# Nanobody substitutions against a bacterial acetyltransferase

The target is a bacterial acetyltransferase.

Target sequence: MKNNKDENYNYHEMKDYVFIGAYEGADCIGLAILTPVFNPCLFLYDLKVKCKMRGKGIGKQLIKASYQYAIANGYAGLYTVGQDNNLNACLFYLACGFEIGGLDTKIYENTKQSGKFDITFYMH

Starting nanobody, numbered sequentially rather than by an antibody scheme: QVQLVESGGGLVQAGGSLRLSCAASGRTYSIFSVGWFRQAPGKEREIVGAIKWSSGIPYYADSVRGRVTISRDYAQNTVYLQMNSLKPEDTAVYYCAAAIPRPGLDYRDEDDYDYWGQGTQVTVSS

Predicted starting complex, target first:
């Protein structure tokens, strides 16, 4: 399975990343990218669905497949982050079965992102 | 809050070697990657390389590939930049930076790094 349309990624430097594709025939219509971090859960690093294929449940199916991969490989589940200014992503994660695990209002203090905060999402 | 302190800069002759250190403190468990950047006088800041914090897998910019090694000492919360075969064009202020995990983070893009050290000067004489 090839991810030829992920031109922003260098696969040689991404050896500890997992790629899960959604296909319509030979056409890749969605992609989930997972990678370990210092967390018992596997990190959802990226999730993309072709614009014309959005709203059809493909992202939710990719999350389900990602969760099952994580459990099968010894992780406690999935982990991801939504920033406070990205309501659509946060609502999507909740709709997929993620639960809010935390809120960090101080993580960006004295940085270029001052005033923003992270919402952490888990699926166990 | 993550604090980063670079050290190990200085004056070195062309062809020589130098090892820079980036000591991280604070909430270091939240780091996704540590990047090394440099800025020569009159130039834009550019990536030298980066290392994924959890795995130790490095990335190197083409301009330095084969001449540098980035490594991580997990017990010391320190990232090293070993530079060999130094050239006068490597003269720059070198910065380390840390990125926090978030979806779609581009570890090669300086705008995706949240915490920055104050920099250490490297001067390579001909």
């Amino acid at each position: 399975m090839k991810n030829n349309k992920d031109e922003n990624y260098n696969y040689h430097e991404m050896k500890d990343y997992v790629f899960i594709g959604a296909y319509e025939g030979a056409d890749c219509i969605g992609l989930a990218i997972l990678t370990p971090v210092f967390n018992p859960c596997l990190f959802l690093y990226d999730l993309k669905v072709k614009c014309k294929m959005r709203g059809k449940g493909i992202g939710k199916q990719l999350i389900k497949a990602s969760y099952q991969y994580a459990i099968a490989n010894g992780y406690a589940g999935l982990y991801t982050v939504g920033q406070d200014n990205n309501l659509n992503a946060c609502l999507f994660y909740l709709a997929c079965g993620f639960e809010i695990g935390g809120l960090d209002t101080k993580i960006y203090e004295n940085t270029k992102q001052s005033g923003k905060f992270d919402i952490t999402f888990y699926m166990h | 809050q993550v604090q980063l302190v670079e050290s190990g800069g200085g004056l070195v002759q062309a062809g020589g070697s130098l090892r820079l250190s980036c000591a991280a403190s604070g909430r270091t468990y939240s780091i996704f990657s540590v990047g090394w950047f440099r800025q020569a006088p009159g130039k834009e800041r550019e990536i030298v390389g980066a290392i994924k914090w959890s795995s130790g897998i490095p990335y190197y910019a083409d301009s330095v590939r084969g001449r540098v090694t980035i490594s991580r000492d997990y017990a010391q919360n320190t990232v090293y930049l070993q530079m060999n075969s130094l050239k006068p064009e490597d003269t720059a202020v070198y910065y380390c930076a840390a990125a926090i995990p978030r979806p779609g983070l581009d570890y090669r893009d300086e705008d995706d790094y949240d915490y920055w050290g104050q920099g250490t000067q490297v001067t390579v004489s001909s």

Every structure and binding outcome here comes from computation, not experiment.

## P103W

The binder's P103, in CDR3, rests against target V81. How would P103W change the predicted interaction?

It would weaken it greatly, leaving no reliable pose. Tryptophan may be too bulky here, or the loop may need proline's rigidity. The starting design remains the running best.

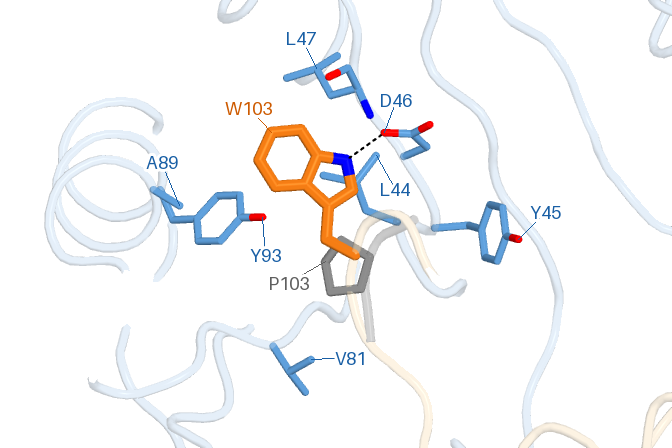
P103W near target Y45 and V81, with the old side chain gray, the new one orange and target residues blue. Throughout, dashed lines are the polar contacts of just the one model drawn; a bond that most other predictions lack is treated as absent in the text.

## I57S

In CDR2, I57 lies against target E13, K15 and D16. Would you expect I57S to help the binder engage?

No, it should hinder engagement, and it is dropped. Serine only grazes target D16, probably because it is too short to cover the surface that isoleucine did.

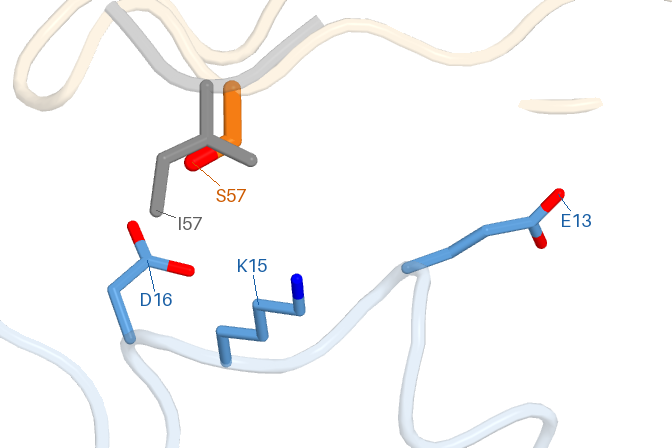
I57S beside target E13, K15 and D16.

## F32I

F32, in CDR1, packs against target T35, V37 and Y45. How would you describe the impact of F32I on predicted binding?

Strongly negative, so F32 stays. Isoleucine keeps target V37 and Y45 but loses T35, and binder S54 also loses V37. The broad aromatic ring seems to fill this patch better than a smaller, branched chain.

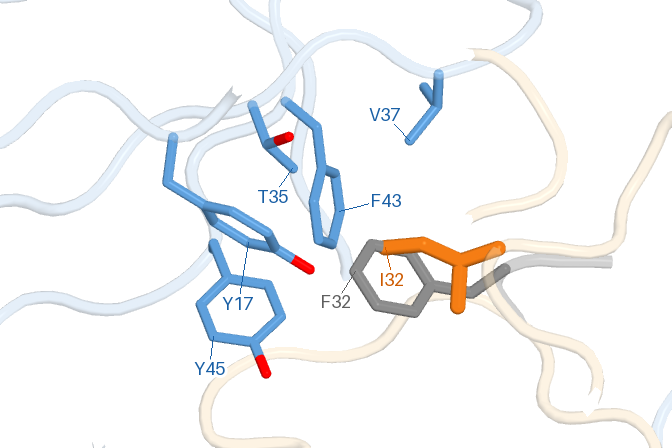
F32I among target T35, V37 and Y45.

## P101I

CDR3's P101 sits against target F43. Does P101I help or harm modelled binding?

It helps, and this mutant becomes the running best. Isoleucine touches both V37 and F43 on the target, while binder I100 gains target Y108 and binder P103 gains F43. Its longer reach probably fills out a hydrophobic patch and settles the surrounding loop.

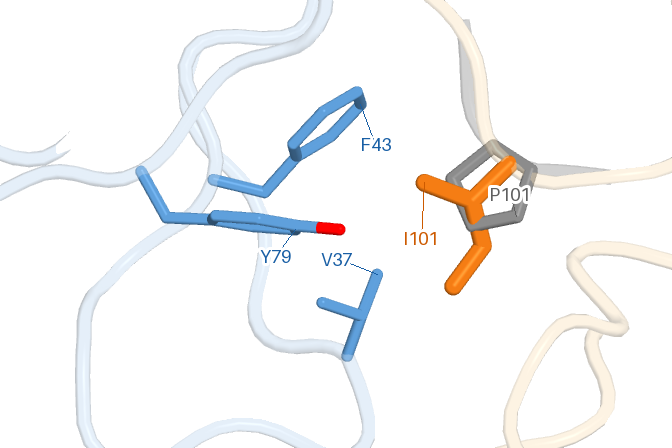
P101I near target V37, F43 and Y79.

## P103I

With I101 in place, binder P103 contacts target F43 and V81. Suppose someone swapped in P103I: would that be an upgrade for predicted binding?

No, a downgrade, and it is discarded. Isoleucine trades both partners for target Y45, and binder I101 loses V37. Despite new contacts elsewhere in CDR3, hydrophobicity alone apparently cannot replace proline's shape.

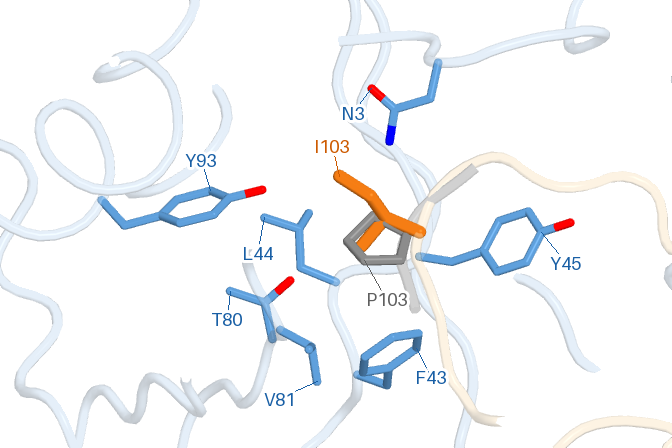
P103I near target F43, Y45 and V81.

## Y113W

Y113, in CDR3, only brushes target K112. If the running best acquires Y113W, which way would computed binding move?

Downward, so tyrosine stays. Tryptophan finds no lasting partner, binder I101 loses target V37, and binder D111 loses a backbone hydrogen bond to target K112. The larger ring may disturb the loop's conformation.

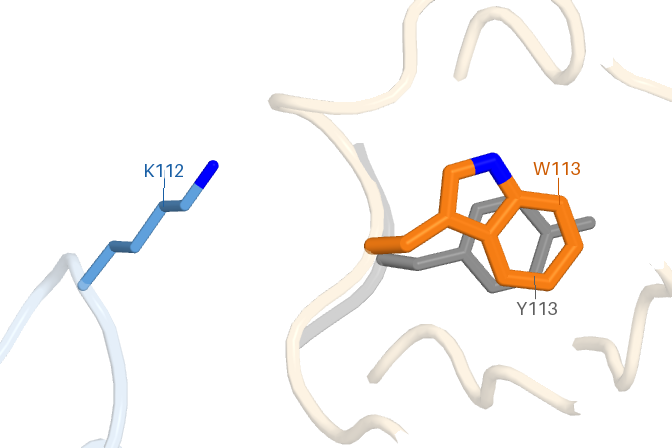
Y113W beside target K112.

## S30W

CDR1's S30 makes glancing contact with target I107. How would S30W change the predicted interaction?

It likely wouldn't, and it is not kept. Tryptophan packs against target D104 and I107, but binder I100 loses target Y108. The added contact may be worth little, or be offset by that loss.

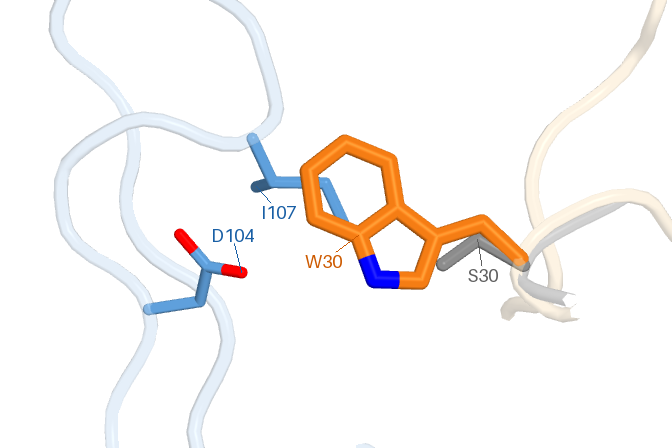
S30W beside target D104 and I107.

## I57L

In the running best, CDR2's I57 touches target E13 and D16. Would you expect I57L to help engagement?

No, predicted engagement seems unaffected, and I57 stays. Leucine lies against target E13 and M14 instead. Read alongside I57S, this suggests that nonpolar bulk matters here more than exact branching.

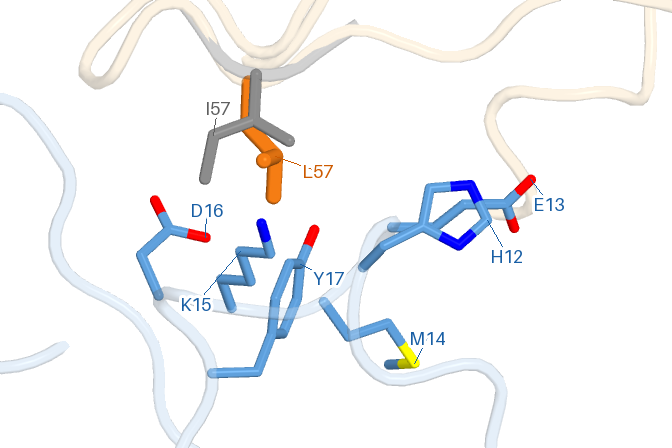
I57L near target E13, M14 and D16.

## S55R

S55, in CDR2, hydrogen-bonds to target D16. What impact would S55R have on modelled binding?

A severely negative one: the mutant has no dependable pose and is dropped. Arginine could in principle pair with aspartate, but it may not fit where serine does, especially as binder K52 already forms a salt bridge with D16.

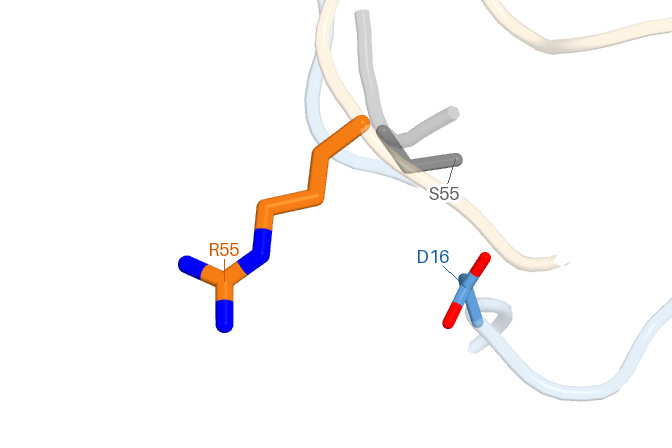
S55R beside target D16.

## S54N

CDR2's S54 hydrogen-bonds to the backbone of target P36 and nestles against V37 and F38. Does S54N help or harm predicted binding?

It harms it badly, and S54 is retained. No convincing bound arrangement emerges. Asparagine can also form hydrogen bonds, but its larger amide probably cannot sit so close to the target backbone.

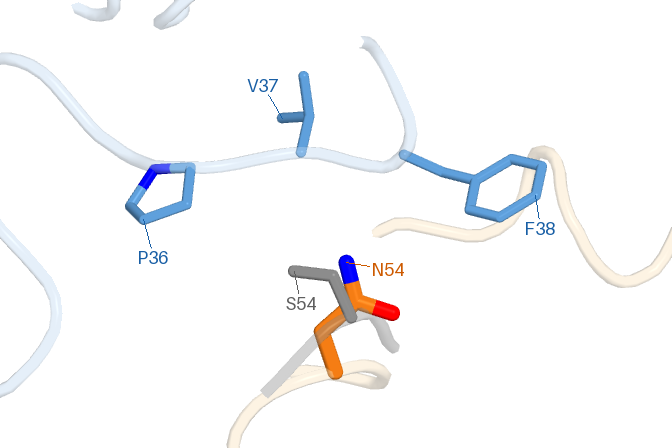
S54N near target P36, V37 and F38.

## D106Y

D106, in CDR3, barely reaches target Y45. Would swapping in D106Y be an upgrade for computed binding?

No, more of a wash, so the running best stands. Tyrosine merely skims target N8 and Y45. Neither side chain engages much, which suggests a peripheral position.

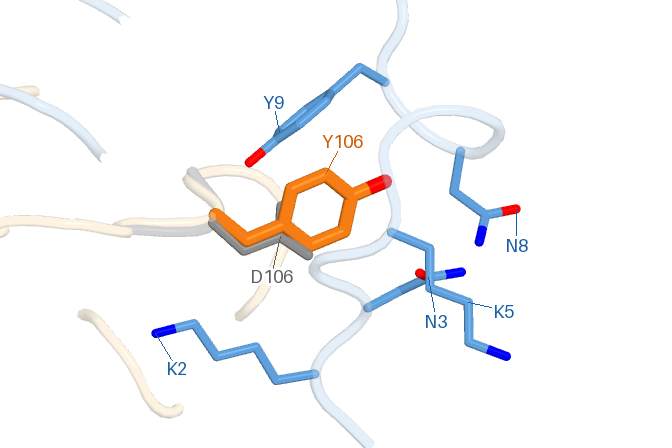
D106Y near target N8 and Y9.

## D114K

CDR3's D114 packs against target Y108 and T111 and hydrogen-bonds to Q113. With D114K, which direction would predicted binding move?

Down, and the substitution is left behind. Lysine only brushes target T111 and Q113, and binder I100 loses target Y108, though binder Y107 gains a hydrogen bond to target E13. Losing aspartate's hydrogen bond is a likely cost, as is placing positive charge near target K112.

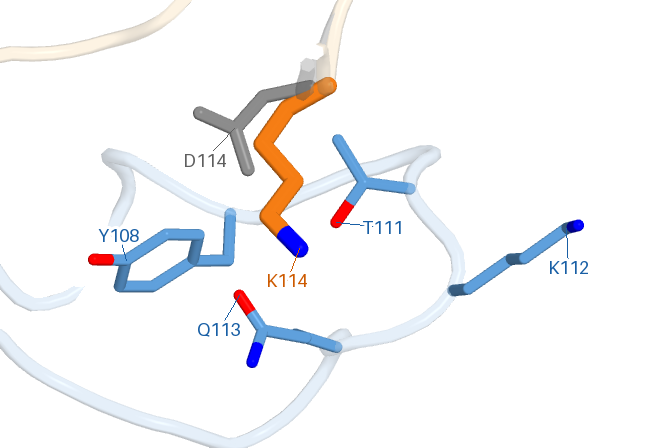
D114K near target Y108, T111, K112 and Q113.

## G104R

Binder G104, in CDR3, forms a backbone-to-backbone hydrogen bond with target Y45. How would G104R change the modelled interaction?

It would strengthen it, and this mutant, which also carries I101, becomes the running best. Arginine preserves the backbone bond while packing against target D46 and forming a salt bridge with it. The likely gain comes from reaching an acidic partner that glycine, with no side chain, could not use.

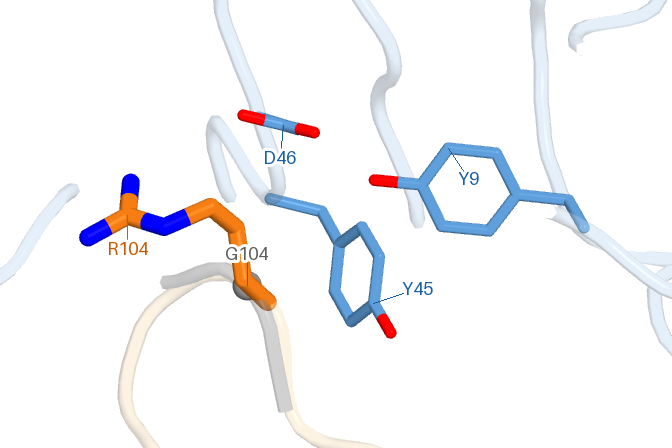
G104R near target Y45 and D46.

## R27M

R27, in CDR1, makes a salt bridge with target D104. Would you expect R27M to help the binder engage?

No, predicted engagement is about the same, and R27 stays. Methionine grazes target D104 and I107, while binder framework residue R65 gains a salt bridge with target E13. Either the original bridge contributes little or the new one compensates.

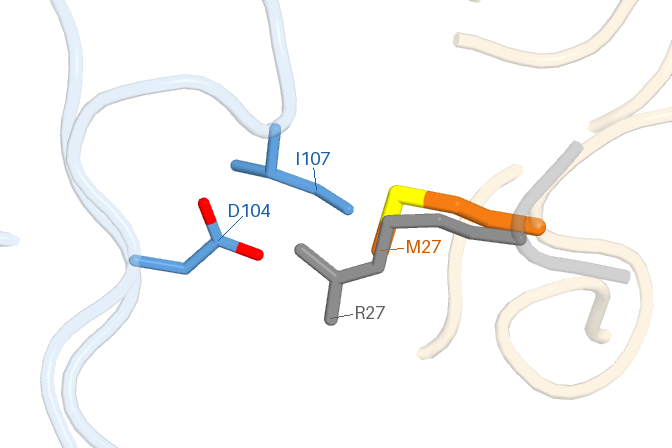
R27M beside target D104 and I107.

## I101F

CDR3's I101 contacts target V37 and F43. How would you describe the impact of I101F on computed binding?

Sharply negative, so I101 remains. Phenylalanine keeps only target F43, while binder I100 loses target Y108 and binder P103 loses F43. Those neighboring contacts arrived with isoleucine, suggesting that the bigger ring pushes the loop out of its close fit.

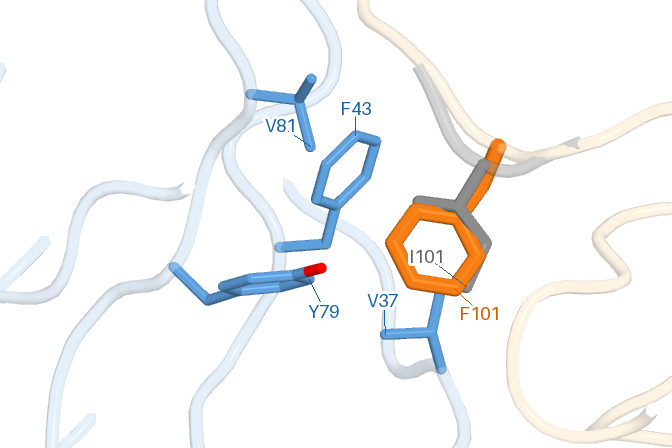
I101F among target V37, F43, Y79 and V81.

## P103Y

Binder P103 still rests on target F43 and V81. Does P103Y help or harm predicted binding?

It harms it, and proline stays. Tyrosine packs against target Y45 and D46, hydrogen-bonds to the L47 backbone and pairs its own backbone with that of V81. However, the original packing is gone, and binder I100 loses target Y108. With tryptophan and isoleucine also faring worse, proline's compact, constrained ring probably matters more than extra contacts.

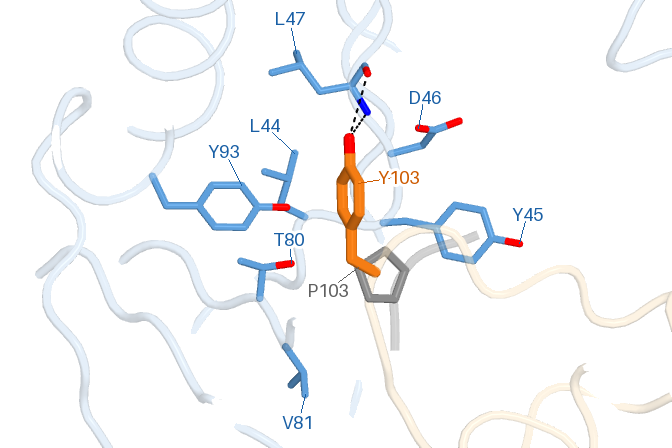
P103Y near target Y45, D46, L47 and V81.

## R108N

Binder R108, in CDR3, just grazes target N10. Suppose R108N were swapped in: would predicted binding get an upgrade?

No, it comes out about even and is not adopted. Asparagine makes no persistent target contact, and binder R65 gains a salt bridge with target E13. Arginine probably had little to lose here.

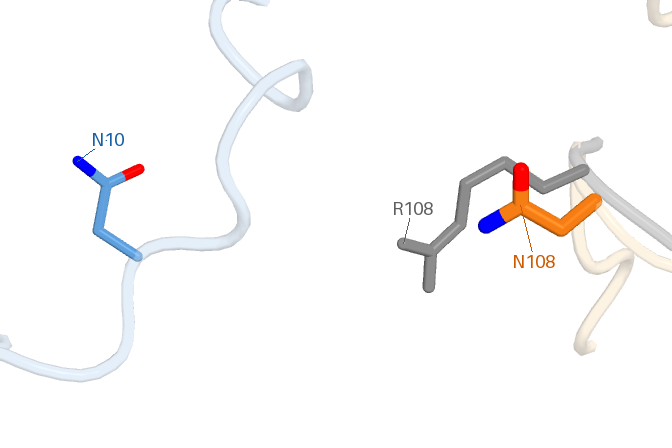
R108N beside target N10.

## S30I

CDR1's S30 still sits lightly against target I107. If the running best acquires S30I, where would modelled binding go?

Probably nowhere, so serine stays. Isoleucine packs against target I107, but as with tryptophan, extra contact at this spot appears to count for little.

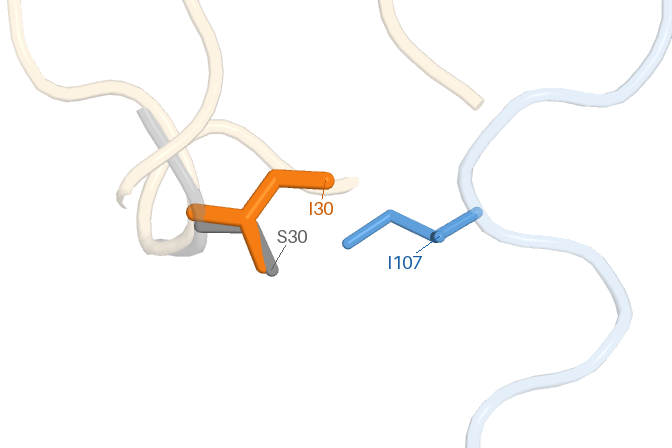
S30I beside target I107.

## The resulting design

The best design overall is P101I+G104R. It is predicted to bind far better than the starting nanobody, with a confidently modelled interface.

Final sequence: QVQLVESGGGLVQAGGSLRLSCAASGRTYSIFSVGWFRQAPGKEREIVGAIKWSSGIPYYADSVRGRVTISRDYAQNTVYLQMNSLKPEDTAVYYCAAAIIRPRLDYRDEDDYDYWGQGTQVTVSS

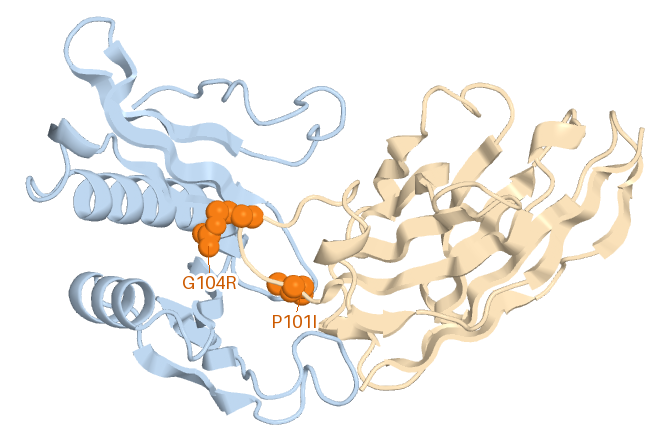
The final complex, with the target pale blue, the binder pale orange and the substituted side chains I101 and R104 as orange spheres.

## What this target wants

The predictions favor closely fitted nonpolar side chains on the target surface formed by T35, V37, F43, Y45 and V81. On the binder, that means an aromatic F32, a branched aliphatic I101 and a compact P103. Next to them, arginine at binder position 104 pairs with target D46 while keeping the backbone bond to Y45.

In CDR2, the predictions favor small serines at 54 and 55, bonding to the target's P36 backbone and D16 side chain respectively, and isoleucine or leucine at 57. In CDR3, they favor aspartate at 114 to bond with target Q113, and tyrosine over tryptophan at 113. Binder K52, W53, I100 and Y115 also make contacts, but their importance is untested.

The changes to avoid, going by the predictions, are enlarging binder residues 54 or 55, shrinking 32 or 57, putting phenylalanine at 101, replacing P103 and reversing the charge at 114. The substitutions tried at binder positions 27, 30, 106 and 108 leave predicted binding about the same, even where they add contacts.